Mutating a minibinder against an acyl-CoA thioester hydrolase

The target is an acyl-CoA thioester hydrolase from Micrococcaceae, possibly a single domain of it.

Target sequence: MNGQDGGQGRTTTDGATGREAPVPFETEIQVRWSDEDRYGHVNNARLLTLTEEARVRATRAWSGVTPGRDVHRVVRAMEVQYEAPVVYGPELTAKVWITRIGTSSYTLRHELWQDGRRCVLCDAVFVHVDPETGRSVALAEDERVTLERVLIPAEADAT

Starting binder, 64 residues: GIEVYRDEDGNYVVDFDFENGSSLRIIYSGDNEEFEELLEKDLSEEEMLEEIKDDLEEFNFPLF

The predicted pose of the binder on its target:
């Protein structure tokens, strides 16, 4: 991060156990004038594409791998909630994090925010698979450790 | 199969269950302009599915 210091006075953390509270991956997503439909808002299919972009960026930021090239995963289940319209002009921010980790699967939560308001909430369950057989494969230990660093379980008081 | 219903909060929900065991749920809140337009059309379930079909096709997973 900005600041200084690749070494970060880092007295504090050796990665063992002390853990700071995880925070969502955040990124600005570019909305283009042509993304709006005839109602003056970004249509729902485009919003899912923007959510996918954020998810790929998050995966690369967390682990350095690109889905479909370095690891193979499929979506087992997805829930998407369109809560408010997104428009061209104001900055669109995506937030992505993990809410649950299973043996071969995990749940990614995505939020799209504009003007201090959540516009889209998307939860997707991904399963890692062997590309030759299509069968699920257990998460490798290093993958699990990486995902655990961004695990924020879903709770009733999540705001 | 496909189900369309209103949940306890008054949202329209579309549930898809696919033969490969995957699933997709889409929730349109009452403040969503596209949802309000769908309501004004007084669509049957089949007609509503046709209206959201492009969302499904652009979303690569649910269609394979």
């Amino acid at each position: 991060m900005n600041g200084q210091d690749g070494g970060q006075g880092r007295t504090t953390t050796d990665g063992a156990t002390g853990r700071e509270a995880p925070v969502p991956f955040e990124t600005e997503i570019q909305v283009r004038w042509s993304d709006e439909d005839r109602y003056g808002h970004v249509n729902n299919a485009r919003l899912l594409t923007l959510t996918e972009e954020a998810r790929v960026r998050a995966t690369r930021a967390w682990s350095g791998v690109t889905p479909g090239r370095d690891v193979h995963r499929v979506v087992r289940a997805m829930e998407v909630q369109y809560e408010a319209p997104v428009v061209y002009g104001p900055e669109l921010t995506a937030k992505v994090w993990i809410t649950r980790i299973g043996t071969s699967s995990y749940t990614l939560r995505h939020e799209l925010w504009q003007d201090g308001r959540r516009c889209v909430l998307c939860d997707a369950v991904f399963v890692h698979v062997d590309p030759e057989t299509g069968r699920s494969v257990a998460l490798a230990e290093d993958e699990r450790v990486t995902l655990e660093r961004v695990l924020i379980p879903a709770e009733a008081d999540a705001t | 199969g496909i189900e369309v219903y209103r949940d306890e909060d008054g949202n329209y929900v579309v549930d898809f269950d696919f033969e490969n065991g995957s699933s997709l749920r889409i929730i349109y809140s009452g403040d969503n302009e596209e949802f309000e337009e769908l309501l004004e059309k007084d669509l049957s379930e089949e007609e509503m599915l046709e209206e959201i079909k492009d969302d499904l096709e652009e979303f690569n997973f649910p269609l394979f």

The site centres on an exposed target strand running from Val75 to Tyr82, with a helix and loops nearby. The binder's third strand pairs with it through backbone hydrogen bonds, while binder Phe59 and Phe61 rest on target Leu48 and Val75, respectively. Every structure and binding effect here is a computer prediction, not a measurement.

Problem: What does E37L, in the binder's first helix, do to the starting design?

Solution: It scores about level. Neither glutamate nor leucine holds a steady contact with the target, and a new contact between binder Phe59 and target Thr49 brings no evident gain.

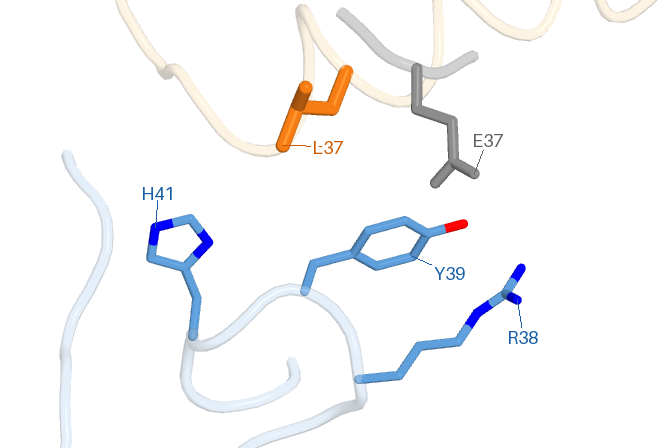
E37L near target Arg38, Tyr39 and His41, with the old side chain gray, the new one orange and target residues blue. Only one of the repeated predictions is pictured each time, with dashes for its possible hydrogen bonds; some don't hold up in repeat predictions, and the text doesn't count them.

Problem: How does E33N, in the same helix, fare?

Solution: The modelled interaction is essentially unchanged. Neither side chain engages the target steadily, although neighbouring binder Asn32 now settles against target Tyr82.

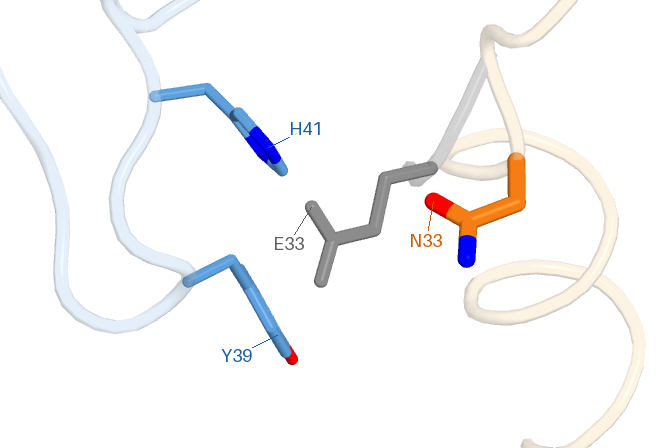
E33N with target Tyr39 and His41.

Problem: What follows from E58A in the second helix?

Solution: The modelled interface holds steady. Both residues only graze target Ala45, so the glutamate probably contributes little.

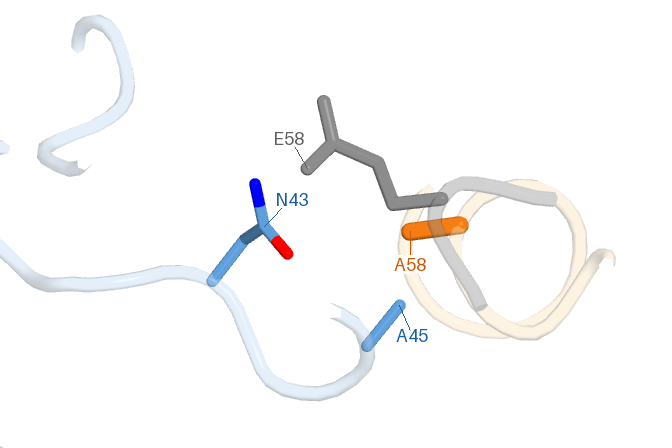
E58A with target Asn43 and Ala45, the old binder laid onto the new pose.

Problem: What about F59M, one position along?

Solution: This too scores level with the start. Methionine takes over the ring's contact with target Leu48, one hydrophobic group standing in for another.

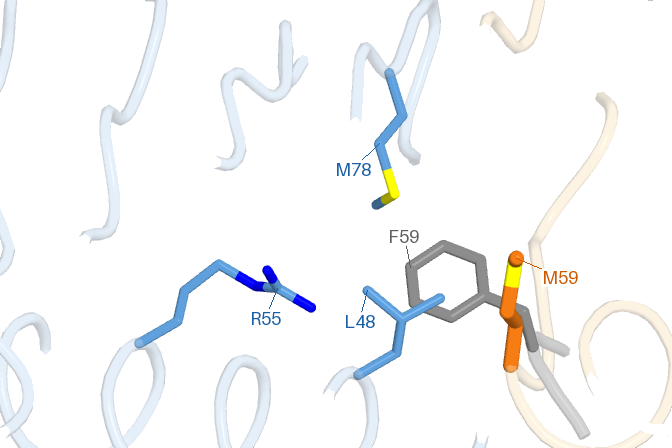
F59M with target Leu48, Arg55 and Met78.

Problem: What comes of N32K, in the loop after the third strand?

Solution: The modelled interaction stays about the same. Lysine loses the asparagine's faint touch on target Tyr82, while the pose shifts and binder Gly30 gains a backbone hydrogen bond to that tyrosine. The starting design remains the running best.

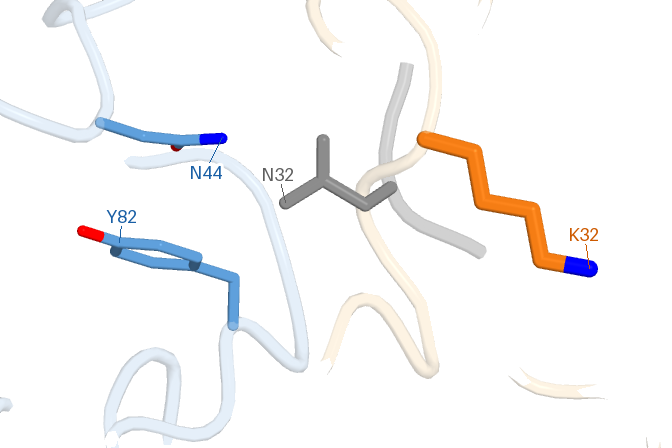
N32K with target Asn44 and Tyr82.

Problem: How does F59H compare?

Solution: The modelled interface improves, and this becomes the running best. Where phenylalanine lay on target Leu48, histidine lies against Ala45 and Arg46. Binder Asn32 and Glu34 also gain hydrogen bonds to target Asn44, and Glu34 bonds to Asn43 as well. A smaller, polar ring may let the binder settle against this polar patch in a way that phenylalanine and methionine do not.

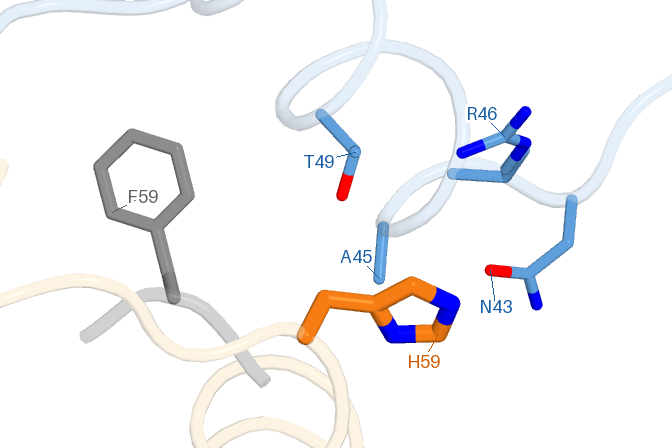
F59H with target Asn43, Ala45, Arg46 and Thr49, the old binder laid onto the new pose.

Problem: With His59 in place, what does Y28F do in the third strand?

Solution: It scores below the running best. The ring still meets target Tyr82, but binder Asn32 and Glu34 lose their hydrogen bonds to the target asparagines. The missing hydroxyl may help hold that network in position.

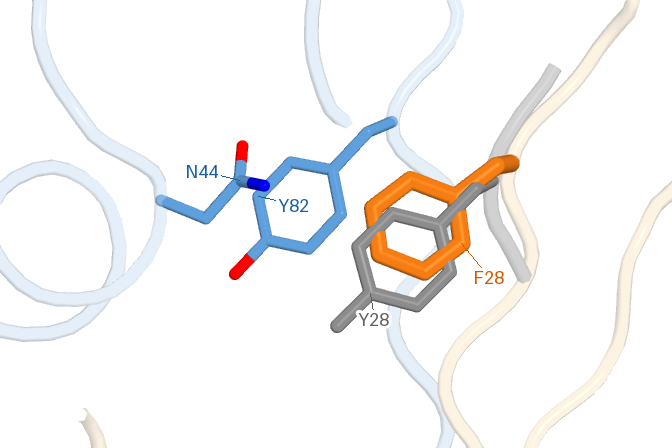
Y28F with target Asn44 and Tyr82.

Problem: What is the effect of R25H, midway along that strand?

Solution: The modelled interface deteriorates sharply, and no reliable pose emerges. Arginine pairs its backbone with target Met78 and Val80 and lies against Glu79. Its long, positive side chain plausibly suits that acidic neighbour better than a short, mostly neutral ring.

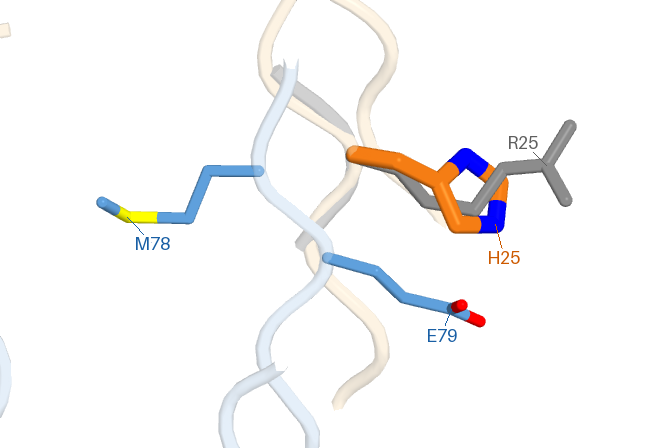
R25H with target Met78 and Glu79.

Problem: And I26Y, next door?

Solution: The modelled interaction gets much weaker. Isoleucine contacts target Tyr82, whereas tyrosine also reaches Leu48 and Val80, yet the hydrogen bonds from binder Asn32 and Glu34 disappear. The larger ring may wedge the binder away from the asparagine patch.

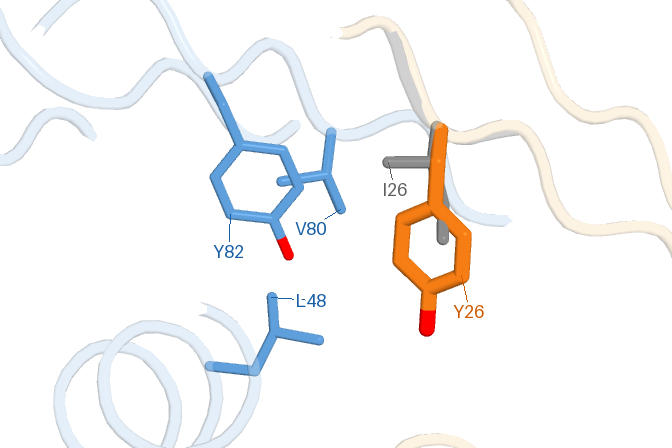
I26Y with target Leu48, Val80 and Tyr82.

Problem: How does I27K fare on the same strand?

Solution: The design scores below the running best. Lysine keeps the backbone bonds to target Val80 and Tyr82 and the contact with Gln81, and turns packing against Glu79 into a salt bridge. An exposed ion pair may not repay the loss of a branched, strand-favoring isoleucine.

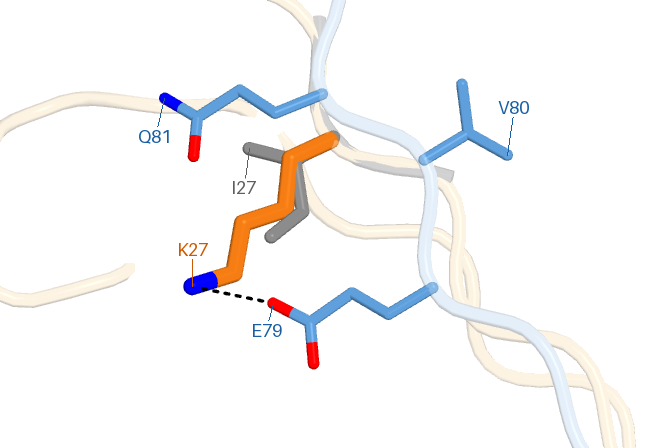
I27K with target Glu79, Val80 and Gln81.

Problem: What does S23M do near the strand's beginning?

Solution: The modelled interaction weakens. Methionine keeps serine's backbone bonds to target Arg76 and Met78 and adds a contact with Ala77, so the contacts alone do not explain the drop.

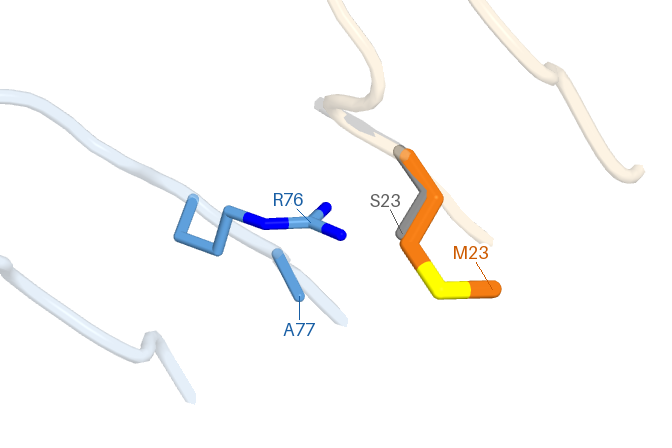
S23M with target Arg76 and Ala77.

Problem: What happens with L24I/R25G/E33M/E34D, spanning the third strand and first helix?

Solution: The variant scores far below the running best and has no dependable pose. Beforehand, binder Leu24 rests on target Met78, Arg25 lies along Glu79, Glu33 skims Tyr39 and His41, and Glu34 bonds to Asn43 and Asn44. Glycine could loosen the strand and aspartate could fall short of the asparagines, but no single mutation can be blamed.

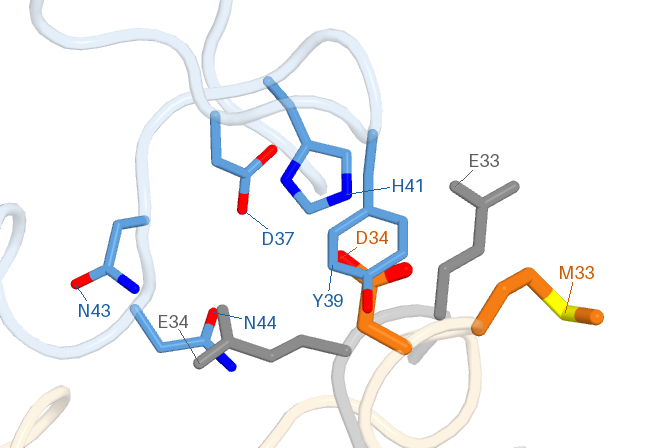
E34D and E33M with target Asp37, Tyr39, His41, Asn43 and Asn44, the variant laid onto the earlier design's pose.

Problem: What does S23L give?

Solution: The modelled interface deteriorates markedly. Like methionine, leucine keeps the backbone pairing and touches target Ala77, but here binder Asn32 and Glu34 also lose contacts with target Asn44. Both rounds suggest that a bulky side chain fits poorly at this position.

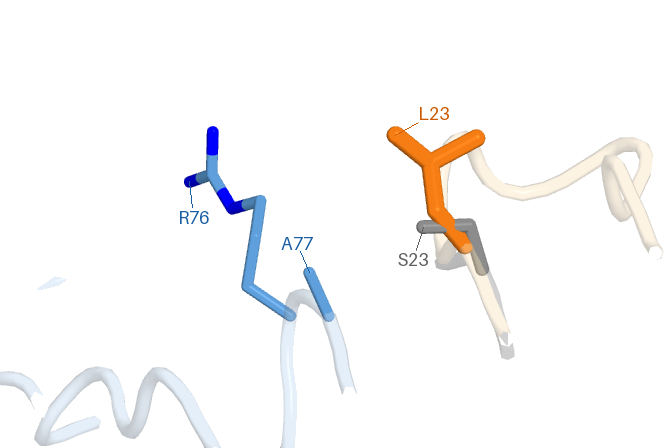
S23L with target Arg76 and Ala77.

Problem: What is the effect of I2A, in the binder's first strand?

Solution: The modelled interaction gets much stronger, giving a new running best. Neither residue has a steady target contact. Elsewhere, binder Ser29 gains a hydrogen bond and packing with target Gln81, and Gly30 forms a backbone bond to Tyr82. The effect is presumably indirect, perhaps through how the binder's sheet settles.

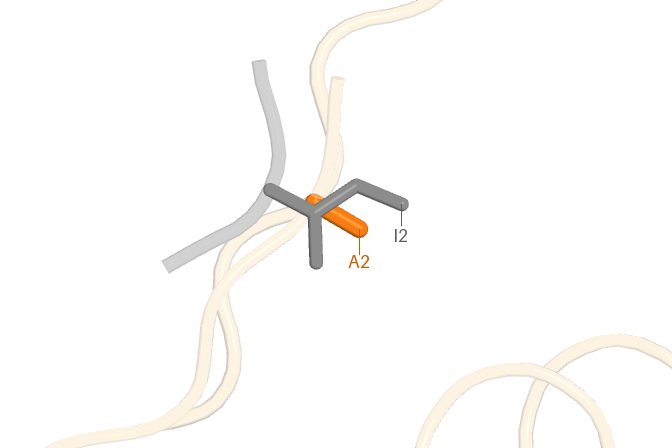
I2A, with no target residue close enough to be drawn.

Problem: With Ala2 and His59 carried forward, how does Y28M do?

Solution: It scores far below the running best. Tyrosine sits against target Tyr82, while methionine merely brushes it and Asn44. Binder Glu37 gains a salt bridge to target Arg38, but binder Glu33 leaves target His41 and binder His59 loses a hydrogen bond to target Asn43. Taken with Y28F, this suggests that both ring and hydroxyl matter.

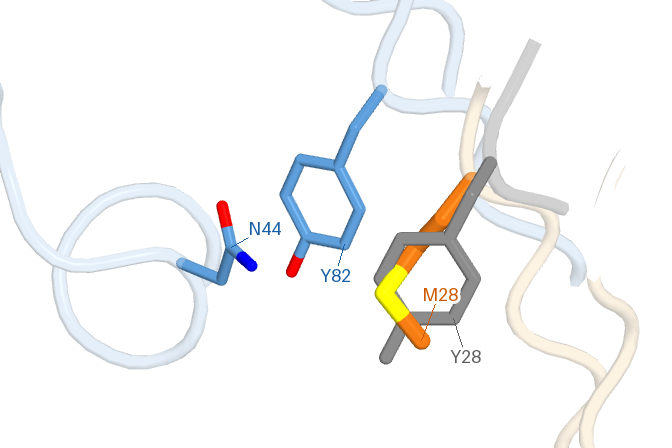
Y28M with target Asn44 and Tyr82.

Problem: What does the combination S22A/S23T/E37A/F61V do?

Solution: The modelled interface improves, and all these mutations enter the running best. Ala22 only grazes target Val75 and Arg76, where serine leaned on Arg76. Thr23 keeps the backbone pairing, and Ala37 still meets target Tyr39. In the binder's tail, Val61 contacts target Ala45 and Leu48 instead of Leu48 and Met78, while binder Pro62 and Leu63 gain contacts with target Glu52 and Met78, respectively. Threonine favors strands and valine may make room for the tail, but the credit cannot be divided.

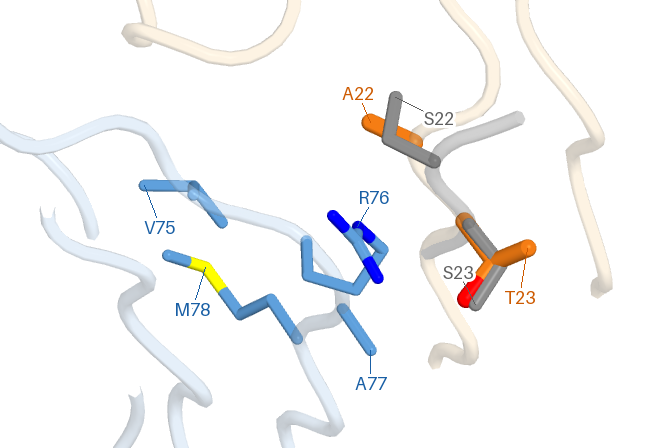
S23T and S22A with target Val75, Arg76, Ala77 and Met78.

Problem: How does R25E/S29K/E33N/D55R fare on that design?

Solution: The modelled interaction becomes far weaker. Glu25 keeps the backbone pairing but puts a negative charge beside target Glu79. Lys29 adds a hydrogen bond to target Gln81 and a contact with Glu83, while Asn33 keeps target His41 but loses Tyr39. Arg55 gives up the aspartate's hydrogen bond to target Asn43, and binder Glu34 loses its own. Charge repulsion and the disturbed asparagine patch are plausible causes, though neither is isolated.

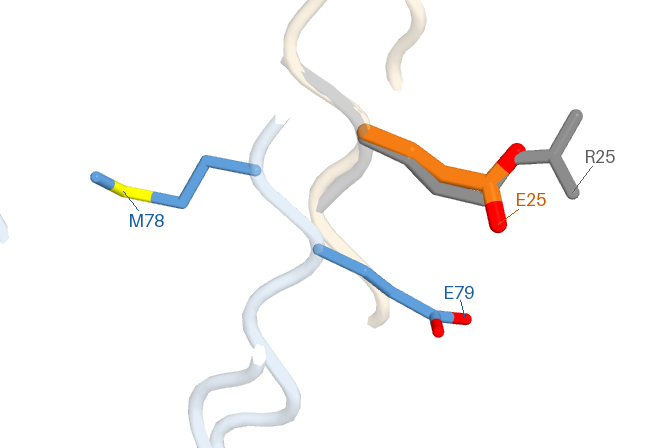
R25E with target Met78 and Glu79.

Problem: What comes of N32L/A37E/L56F/P62S?

Solution: It scores far below the running best. Leu32 trades a hydrogen bond with target Asn44 for packing on Tyr82, and Ser62 loses the proline's contact with target Glu52. Glu37 adds a hydrogen bond to target Tyr39, and Phe56 reaches target Leu48 as well as Ala45. Binder His59 also loses its bond to target Asn43, and binder Leu63 leaves target Val75. The losses seem to outweigh the gains, with no one mutation singled out.

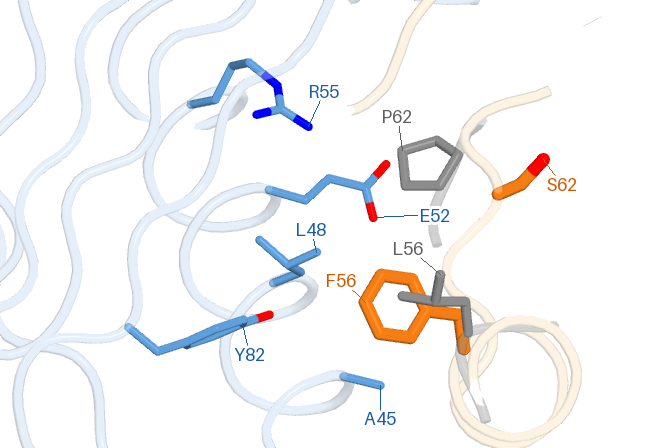
L56F and P62S with target Ala45, Leu48, Glu52, Arg55 and Tyr82.

The overall best design carries I2A/S22A/S23T/E37A/F59H/F61V. It scores far above the start, and its predicted interface is confident.

Final sequence: GAEVYRDEDGNYVVDFDFENGATLRIIYSGDNEEFEALLEKDLSEEEMLEEIKDDLEEHNVPLF

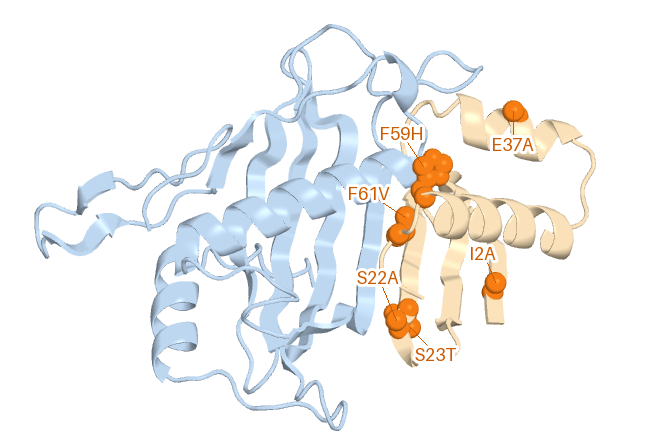
The final complex, target pale blue and binder pale orange, with side chains that differ from the start as orange spheres.

The predictions favor a binder whose residues 23 to 30 pair with the target strand from Arg76 to Tyr82. Along it they prefer a small serine or threonine at binder position 23, arginine at 25 beside target Glu79, isoleucines at 26 and 27, and tyrosine at 28 against target Tyr82. They also favor polar partners for target Asn43 and Asn44, supplied by binder Asn32, Glu34, Asp55 and His59. Binder Val61 and Leu63 cover the hydrophobic target residues Leu48, Val75 and Met78, though their separate worth is untested. Away from the interface, alanine is preferred to isoleucine at binder position 2.

The predictions argue against bulky side chains at binder positions 23 and 26, lysine at 27, and replacing Arg25 or Tyr28. Added packing or a new salt bridge does not ensure a stronger modelled interaction, especially when hydrogen bonds to the target's asparagines are lost along the way.